Engineer: The target is RutF, an NADH-dependent FMN reductase. Its sequence: MDISVNHAPHIIPVIDRQAFRDGMSRVGAAVHIITTAGVAGRAGFTATAVTSVSDDPPTVLVCLNRTGRTASVLTENQVFCVNTLAAAHQPLADVFAGRGGLAGEERFGHGEWDSLATGAPALVGALVAFDCRVVDFRPVATHQILIGQVEAVRLGPSQPALLYAERAYRQL

The starting nanobody: QLQLVESGGGLVQAGGSLRLSCTASGSSYLMGWFRQGPGKEREFVAVIPVYTGSTYYVDSVKGRFTISRDNAKNTLYLQMNSLKSEDTAVYYCAASDEDFGTAYYWGKGTRVTVSS

Co-folded model of the target and the binder:
């Protein structure tokens, strides 16, 4: 074997963060509000990083930034509800995105909330609410991936969905 | 890491005006101002989503404060008019580098004192 051959570890180039953000802006996504309640109190946030994992058992995942109070509250409570939004819920999505400056419990003064199985707030009138218990989580880079097994589902009225694409709300 | 540097704080008489500035070291999706008065928790003042430009304010400052952004200079402003003693606080610039981020980067703050 020729010792002149370079076997140095591969350097994985890190692409420009703005290029990545611009790419992700083209990926249209449903808009949800993720909520939790429990010993750490109530919290909720607007998110698009939600997907189905399996239907056997029924399982979803959610990504959230692992810094800040919301991540701590959700991690301590170990339950969350995925509230998929209709287009008419756009003002509520703004509230739970921090646009308007409300945080934590204050956000729940907007919208009508009850609960299903876990105690996590479920939005009355959401397109669907997936009420989940955390069964696993994994820190990845700046975020954590929460794996939730679905304990209850509530379908709401059929109406246009709220989407996010090209850095703007859309509807379908 | 996004770095935020505030400036423009100072002592001003009630009824006066002051303009705060915040320069960011990079791009963000959401920028805003928060404040912490003596013995109080940090509270929201105003926010501006970078791409839409819509502005949001806490009720106590509506009509008196104006948030704006200069995209070319990557600088956030807060124009504070008709200042009241209740506006006395350390003002913090905040930014998120996610559209729906749950975490903010914070500046070190700039002190505003409104004398009666």
């Amino acid at each position: 074997m020729d010792i002149s051959v370079n076997h140095a570890p591969h350097i994985i180039p890190v692409i420009d963060r703005q290029a990545f953000r611009d790419g992700m802006s083209r990926v249209g996504a449903a808009v949800h509000i993720i909520t939790t309640a429990g010993v750490a109190g109530r919290a909720g946030f607007t998110a698009t990083a939600v997907t189905s994992v399996s239907d056997d058992p029924p399982t979803v995942l959610v990504c959230l930034n692992r810094t800040g109070r919301t991540a701590s509250v959700l991690t301590e409570n170990q339950v969350f509800c995925v509230n998929t939004l209709a287009a008419a819920h756009q003002p509520l999505a703004d509230v739970f995105a921090g646009r308007g400056g409300l945080a934590g419990e204050e956000r729940f003064g907007h919208g009508e909330w009850d609960s299903l199985a876990t105690g996590a707030p479920a939005l009355v009138g959401a397109l669907v609410a997936f009420d989940c218990r955390v069964v696993d989580f994994r820190p990845v880079a700046t975020h954590q991936i929460l794996i939730g097994q679905v304990e209850a589902v509530r379908l709401g009225p059929s109406q246009p969905a709220l989407l996010y694409a090209e850095r703007a709300y859309r509807q379908l | 890491q996004l770095q935020l540097v505030e400036s423009g704080g100072g002592l001003v008489q009630a009824g006066g005006s002051l303009r705060l500035s915040c320069t960011a070291s990079g791009s963000s999706y959401l920028m805003g101002w928060f404040r912490q008065g003596p013995g109080k928790e940090r509270e929201f003042v105003a926010v501006i989503p970078v791409y839409t430009g819509s502005t949001y304010y806490v009720d106590s400052v509506k009509g008196r404060f104006t948030i704006s952004r200069d995209n070319a200079k990557n600088t956030l402003y807060l124009q504070m008019n008709s200042l009241k003693s209740e506006d006395t606080a350390v003002y913090y610039c905040a930014a998120s580098d996610e559209d729906f981020g749950t975490a903010y980067y914070w500046g070190k703050g700039t002190r505003v004192t409104v004398s009666s």

What is the site like?

Analyst: It spans target helices carrying Arg17, Arg21 and Thr70, strands carrying Asn65, His143 and Tyr164, and loops carrying Arg99 and Arg167. Structures and binding outcomes alike are computed, not measured. Numbering runs sequentially along each chain, without an antibody scheme.

Engineer: Each round changes the binder, starting from the best design so far. What does F100W do?

Analyst: Phe100, in CDR3, nestles among target Thr46, Thr48, Ala97, Tyr164 and Tyr169. Tryptophan ranks lower, so phenylalanine stays. No reliable pose emerges; the larger ring may not fit this pocket.

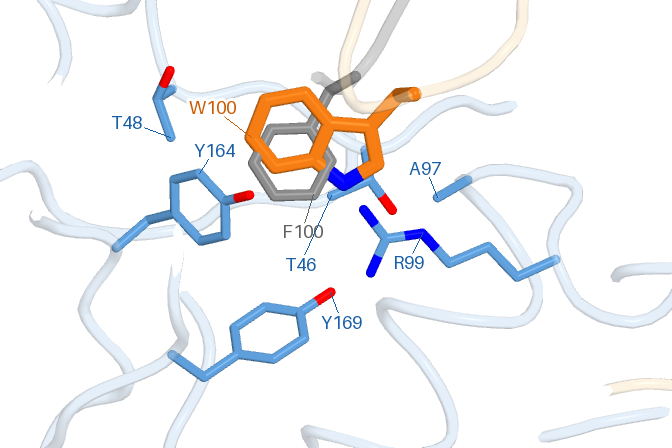
F100W near target Thr46, Tyr164 and Tyr169, with the old side chain gray, the new one orange and target residues blue. In every panel, a dashed line is a polar contact in that particular model; only those that persist from model to model count as bonds in the text.

Engineer: And S28Q, in CDR1?

Analyst: Ser28 only grazes target Arg21. The ranking hardly moves, and serine stays. Glutamine also just brushes that arginine, so its extra reach apparently adds little.

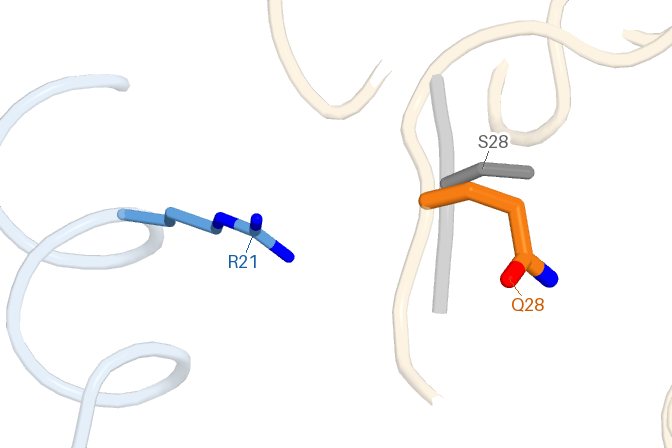
S28Q beside target Arg21.

Engineer: What about Y29D with D99E?

Analyst: Tyr29 rests on target Arg21, while Asp99 has a backbone hydrogen bond to target Arg99 and touches target Tyr164. The pair brings a predicted gain and is kept. Asp29 forms a salt bridge with target Arg21. Glu99 retains the old contacts, hydrogen-bonds to target Tyr164 and pairs with target Arg167. Acids plausibly suit these arginines, but neither change earns the credit alone.

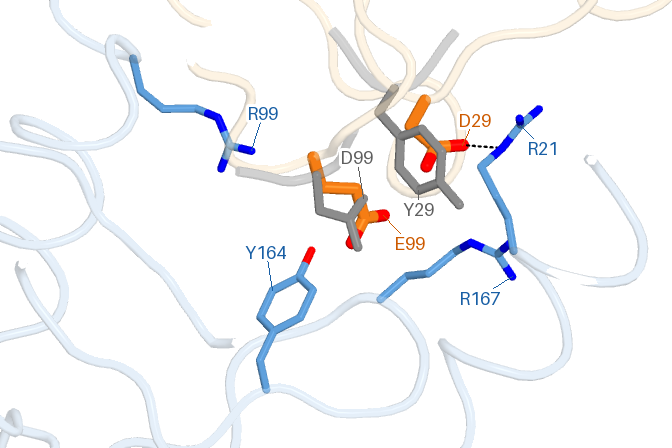
Y29D and D99E with target Arg21, Arg99, Tyr164 and Arg167.

Engineer: How do D97E and E98Y fare?

Analyst: Asp97 forms a salt bridge with target Arg17, and Glu98 hydrogen-bonds to target Asn65 and His143. The modelled interaction gets far weaker, so both are dropped. The binder cannot be placed with confidence; a bulky ring in that polar spot is one possible cause.

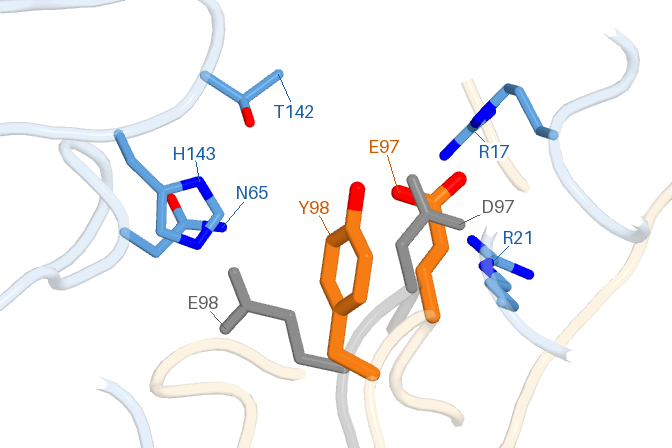
D97E and E98Y near target Arg17, Arg21, Asn65 and His143.

Engineer: And Y56D with A103N?

Analyst: Tyr56, beside CDR2, leans on target Arg99, and Ala103 on target Asn65. This variant ranks lower and is set aside. Its pose is uncertain, so lost aromatic packing or crowding at binder position 103 are only guesses.

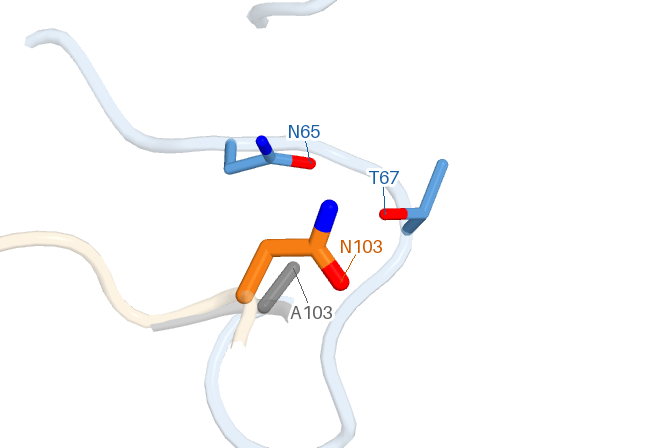
A103N near target Asn65 and Thr67.

Engineer: What happens with T102D?

Analyst: Thr102 lies against target Phe45. The modelled interaction gets stronger, making this the best design so far. Asp102 meets target Gly68 and hydrogen-bonds to the target's Arg69 and Thr70 backbone and Thr70 side chain. A carboxylate suits the exposed amides at a helix's start, which probably explains the gain. Elsewhere, Glu98 settles against target Asn65, while Glu99 loses target Arg167.

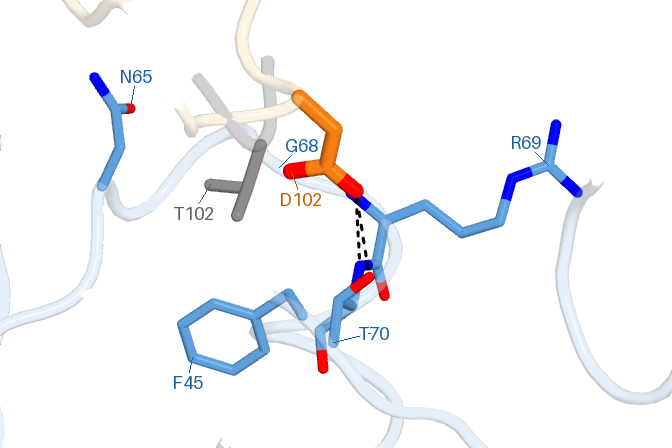
T102D among target Phe45, Gly68, Arg69 and Thr70.

Engineer: What of E99D with D102G?

Analyst: Glu99 bonds to target Arg99 and Tyr164, and Asp102 holds that helix start. The predicted loss is large, and neither is kept. Asp99 lacks the hydrogen bond to target Tyr164, Gly102 makes no lasting contact, and binder Ser27 and Ala103 lose contacts too. Shortening both side chains likely removes polar anchors.

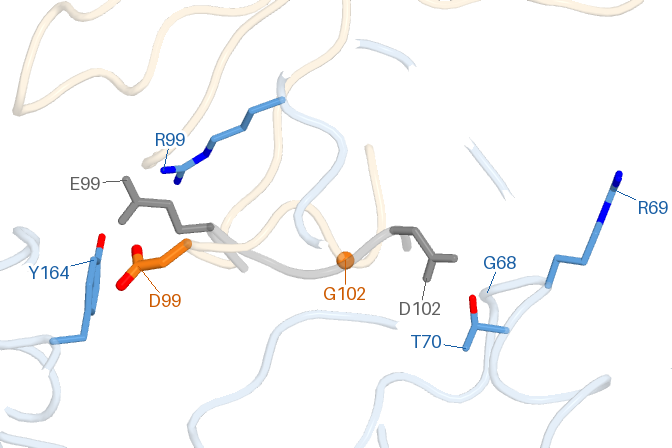
E99D and D102G with target Arg69, Thr70, Arg99 and Tyr164.

Engineer: And L30R?

Analyst: Leu30 scarcely reaches target Arg99. Arginine ranks lower, so leucine remains. Arg30 hydrogen-bonds to the backbone of target Ala97, but binder Asp97 loses its salt bridge to target Arg21. Positive charge may be unwelcome so near the target's arginines.

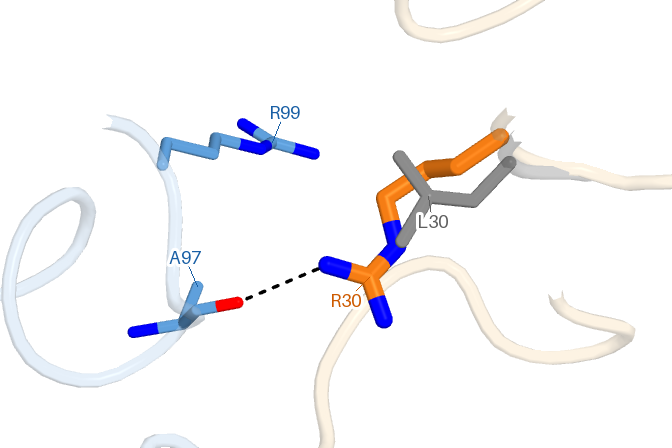
L30R near target Ala97 and Arg99.

Engineer: How about Y56K with D102T?

Analyst: Tyr56 touches target Arg99, and Asp102 bonds to target Arg69 and Thr70. The design ranks far lower and is discarded. Lys56 only skims target Arg99 and Gly100, and Thr102 returns to target Phe45 without those bonds. Binder Ser27, Phe44 and Asp97 also shed contacts. Lost hydrogen bonds and charge repulsion could both contribute.

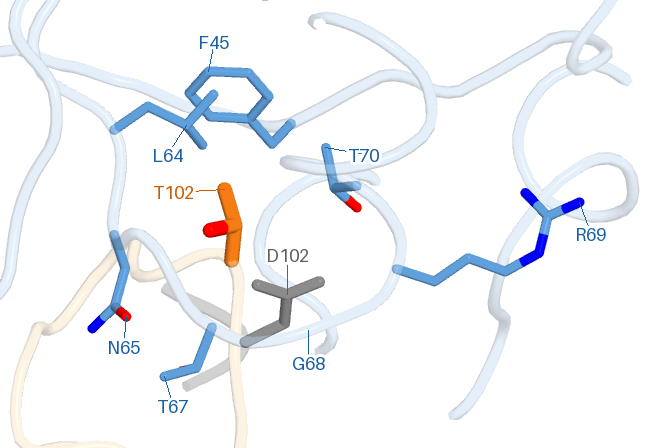
D102T among target Phe45, Gly68, Arg69 and Thr70.

Engineer: What do S27Y and Y105R do?

Analyst: Ser27 hydrogen-bonds to target Gln18 and Arg21, while Tyr105 brushes target Arg17. There is a predicted loss, so neither carries forward. Tyr27 rests on target Gln18 without those bonds, and Arg105 finds no steady partner. That may outweigh a new salt bridge from Asp102 to target Arg107.

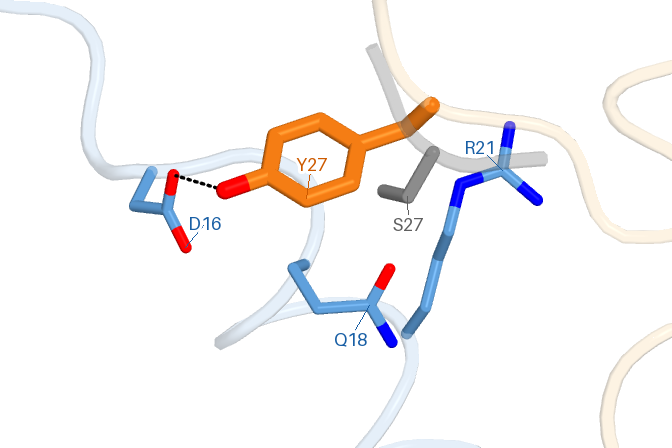
S27Y near target Asp16, Gln18 and Arg21.

Engineer: And E99W with F100L?

Analyst: Glu99 bonds to target Arg99 and Tyr164, and Phe100 fills its pocket. The modelled interaction weakens, and both are dropped. Trp99 keeps the backbone bond and lies against target Tyr164 and Tyr169, but loses the tyrosine hydrogen bond. Leu100 reaches only target Thr46, probably leaving the pocket underfilled.

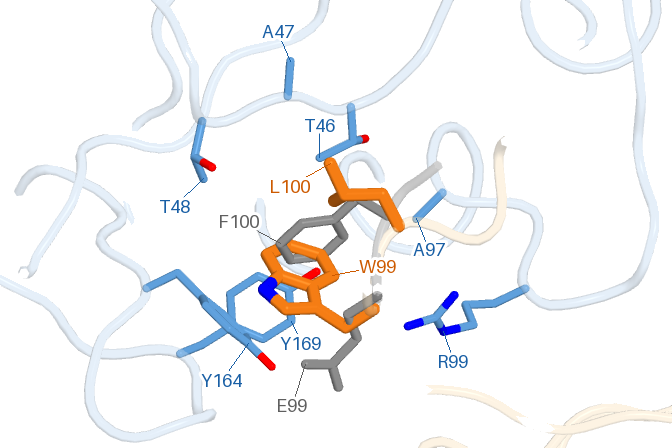
E99W and F100L among target Thr46, Arg99, Tyr164 and Tyr169.

Engineer: What about P49L, in CDR2?

Analyst: Pro49 sits against target Arg99. Leucine ranks higher and joins the best design so far. It touches the same arginine, so the contacts don't explain the gain.

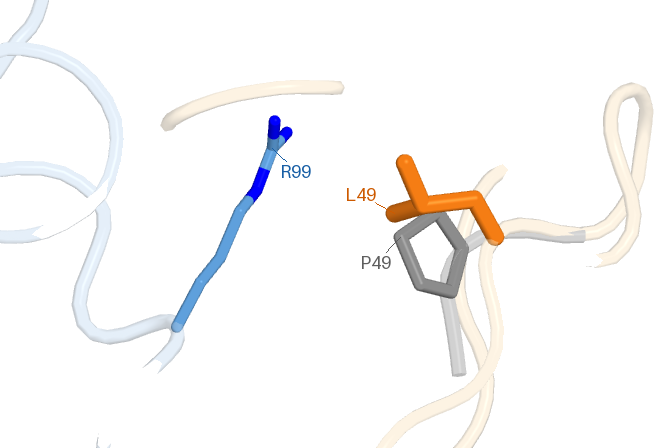
P49L beside target Arg99.

Engineer: How do D29Y and S54K fare?

Analyst: Asp29 pairs with target Arg21, while Ser54 has no regular partner. The prediction is about level, so neither is adopted. Tyr29 trades the salt bridge for packing, and Lys54 grazes target Asp94. Binder Tyr56 gains contact while Phe100 and Asp102 lose some. The salt bridge seems replaceable, though opposing effects could cancel.

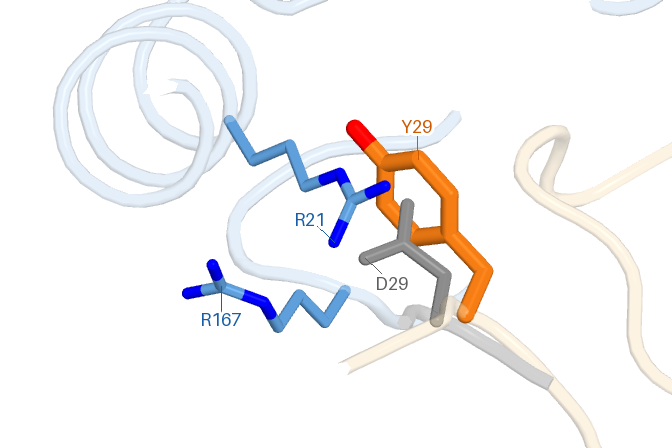
D29Y near target Arg21 and Arg167.

Engineer: And S54K with D97Y?

Analyst: Ser54 is still unengaged, and Asp97 forms salt bridges with target Arg17 and Arg21. This round gives a predicted gain, and both are kept. Tyr97 lies against both arginines, while Lys54 just brushes target Gln90. Binder Phe44 gains target Arg99 as Leu49 loses it, and Tyr56 gains target Asp94. Aromatic rings pack well against arginine, which may be the reason, but D97Y is not tested alone.

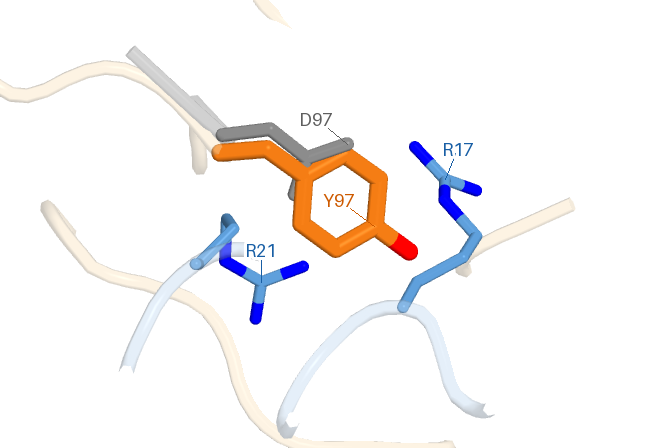
D97Y beside target Arg17 and Arg21.

Engineer: What does E98L do?

Analyst: Glu98 hydrogen-bonds to target Asn65 and His143. With leucine the modelled interaction is far weaker, so glutamate stays. The binder adopts a different pose, with Leu98 against target Thr46 and Tyr164. A nonpolar side chain presumably suits the original polar spot poorly.

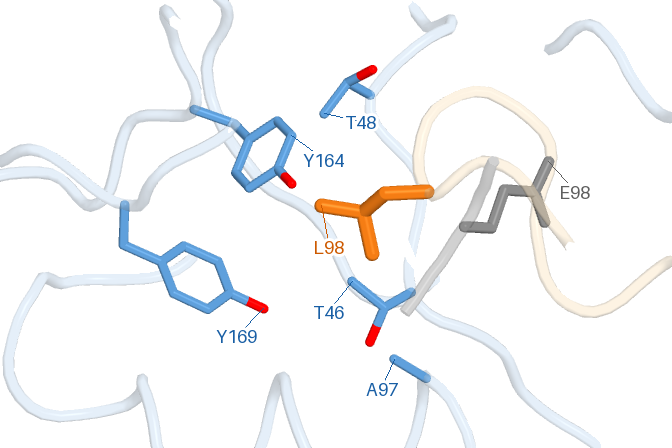
E98L near target Thr46 and Tyr164, with the old binder laid onto the new pose.

Engineer: And E98D?

Analyst: Glu98 starts with those same bonds to target Asn65 and His143. Aspartate ranks about the same and is not adopted. Asp98 makes no persistent contact, and binder Tyr56 and Asp102 lose some contacts while Asp29 gains packing. Charge or polarity may therefore matter more here than the particular hydrogen bonds.

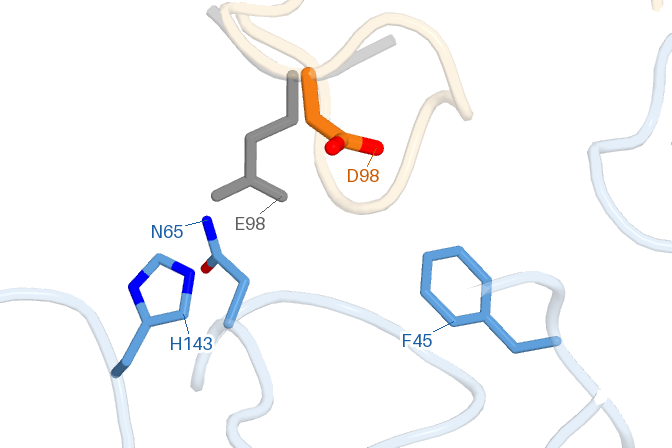
E98D near target Phe45, Asn65 and His143.

Engineer: Which design is best overall?

Analyst: The one carrying Y29D, P49L, S54K, D97Y, D99E and T102D. It ranks far higher than the start, and its predicted interface is confident. Its sequence: QLQLVESGGGLVQAGGSLRLSCTASGSSDLMGWFRQGPGKEREFVAVILVYTGKTYYVDSVKGRFTISRDNAKNTLYLQMNSLKSEDTAVYYCAASYEEFGDAYYWGKGTRVTVSS

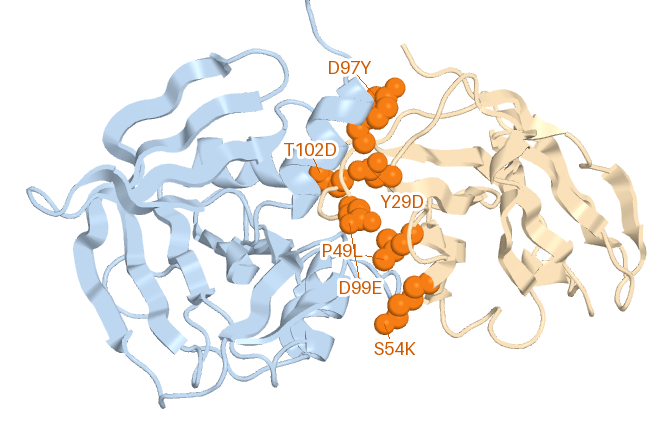
The whole final complex, target pale blue and binder pale orange, with side chains that differ from the start as orange spheres.

Engineer: What does this target want from a binder?

Analyst: The predictions favor a CDR3 that mixes acids and aromatics. That means phenylalanine at 100 for the pocket by target Tyr164 and Tyr169, aspartate at 102 for the backbone of target Arg69 and Thr70, and either acid at 98. On evidence from paired changes, they also favor glutamate at 99 to reach target Tyr164, and tyrosine at 97 against target Arg17 and Arg21.

Outside CDR3, leucine is preferred to proline at binder position 49, Ser27 and Tyr56 look worth keeping, and positions 28 and 29 appear more tolerant. The predictions argue against tryptophan at 100, leucine at 98, arginine at 30, and combinations that remove Asp102.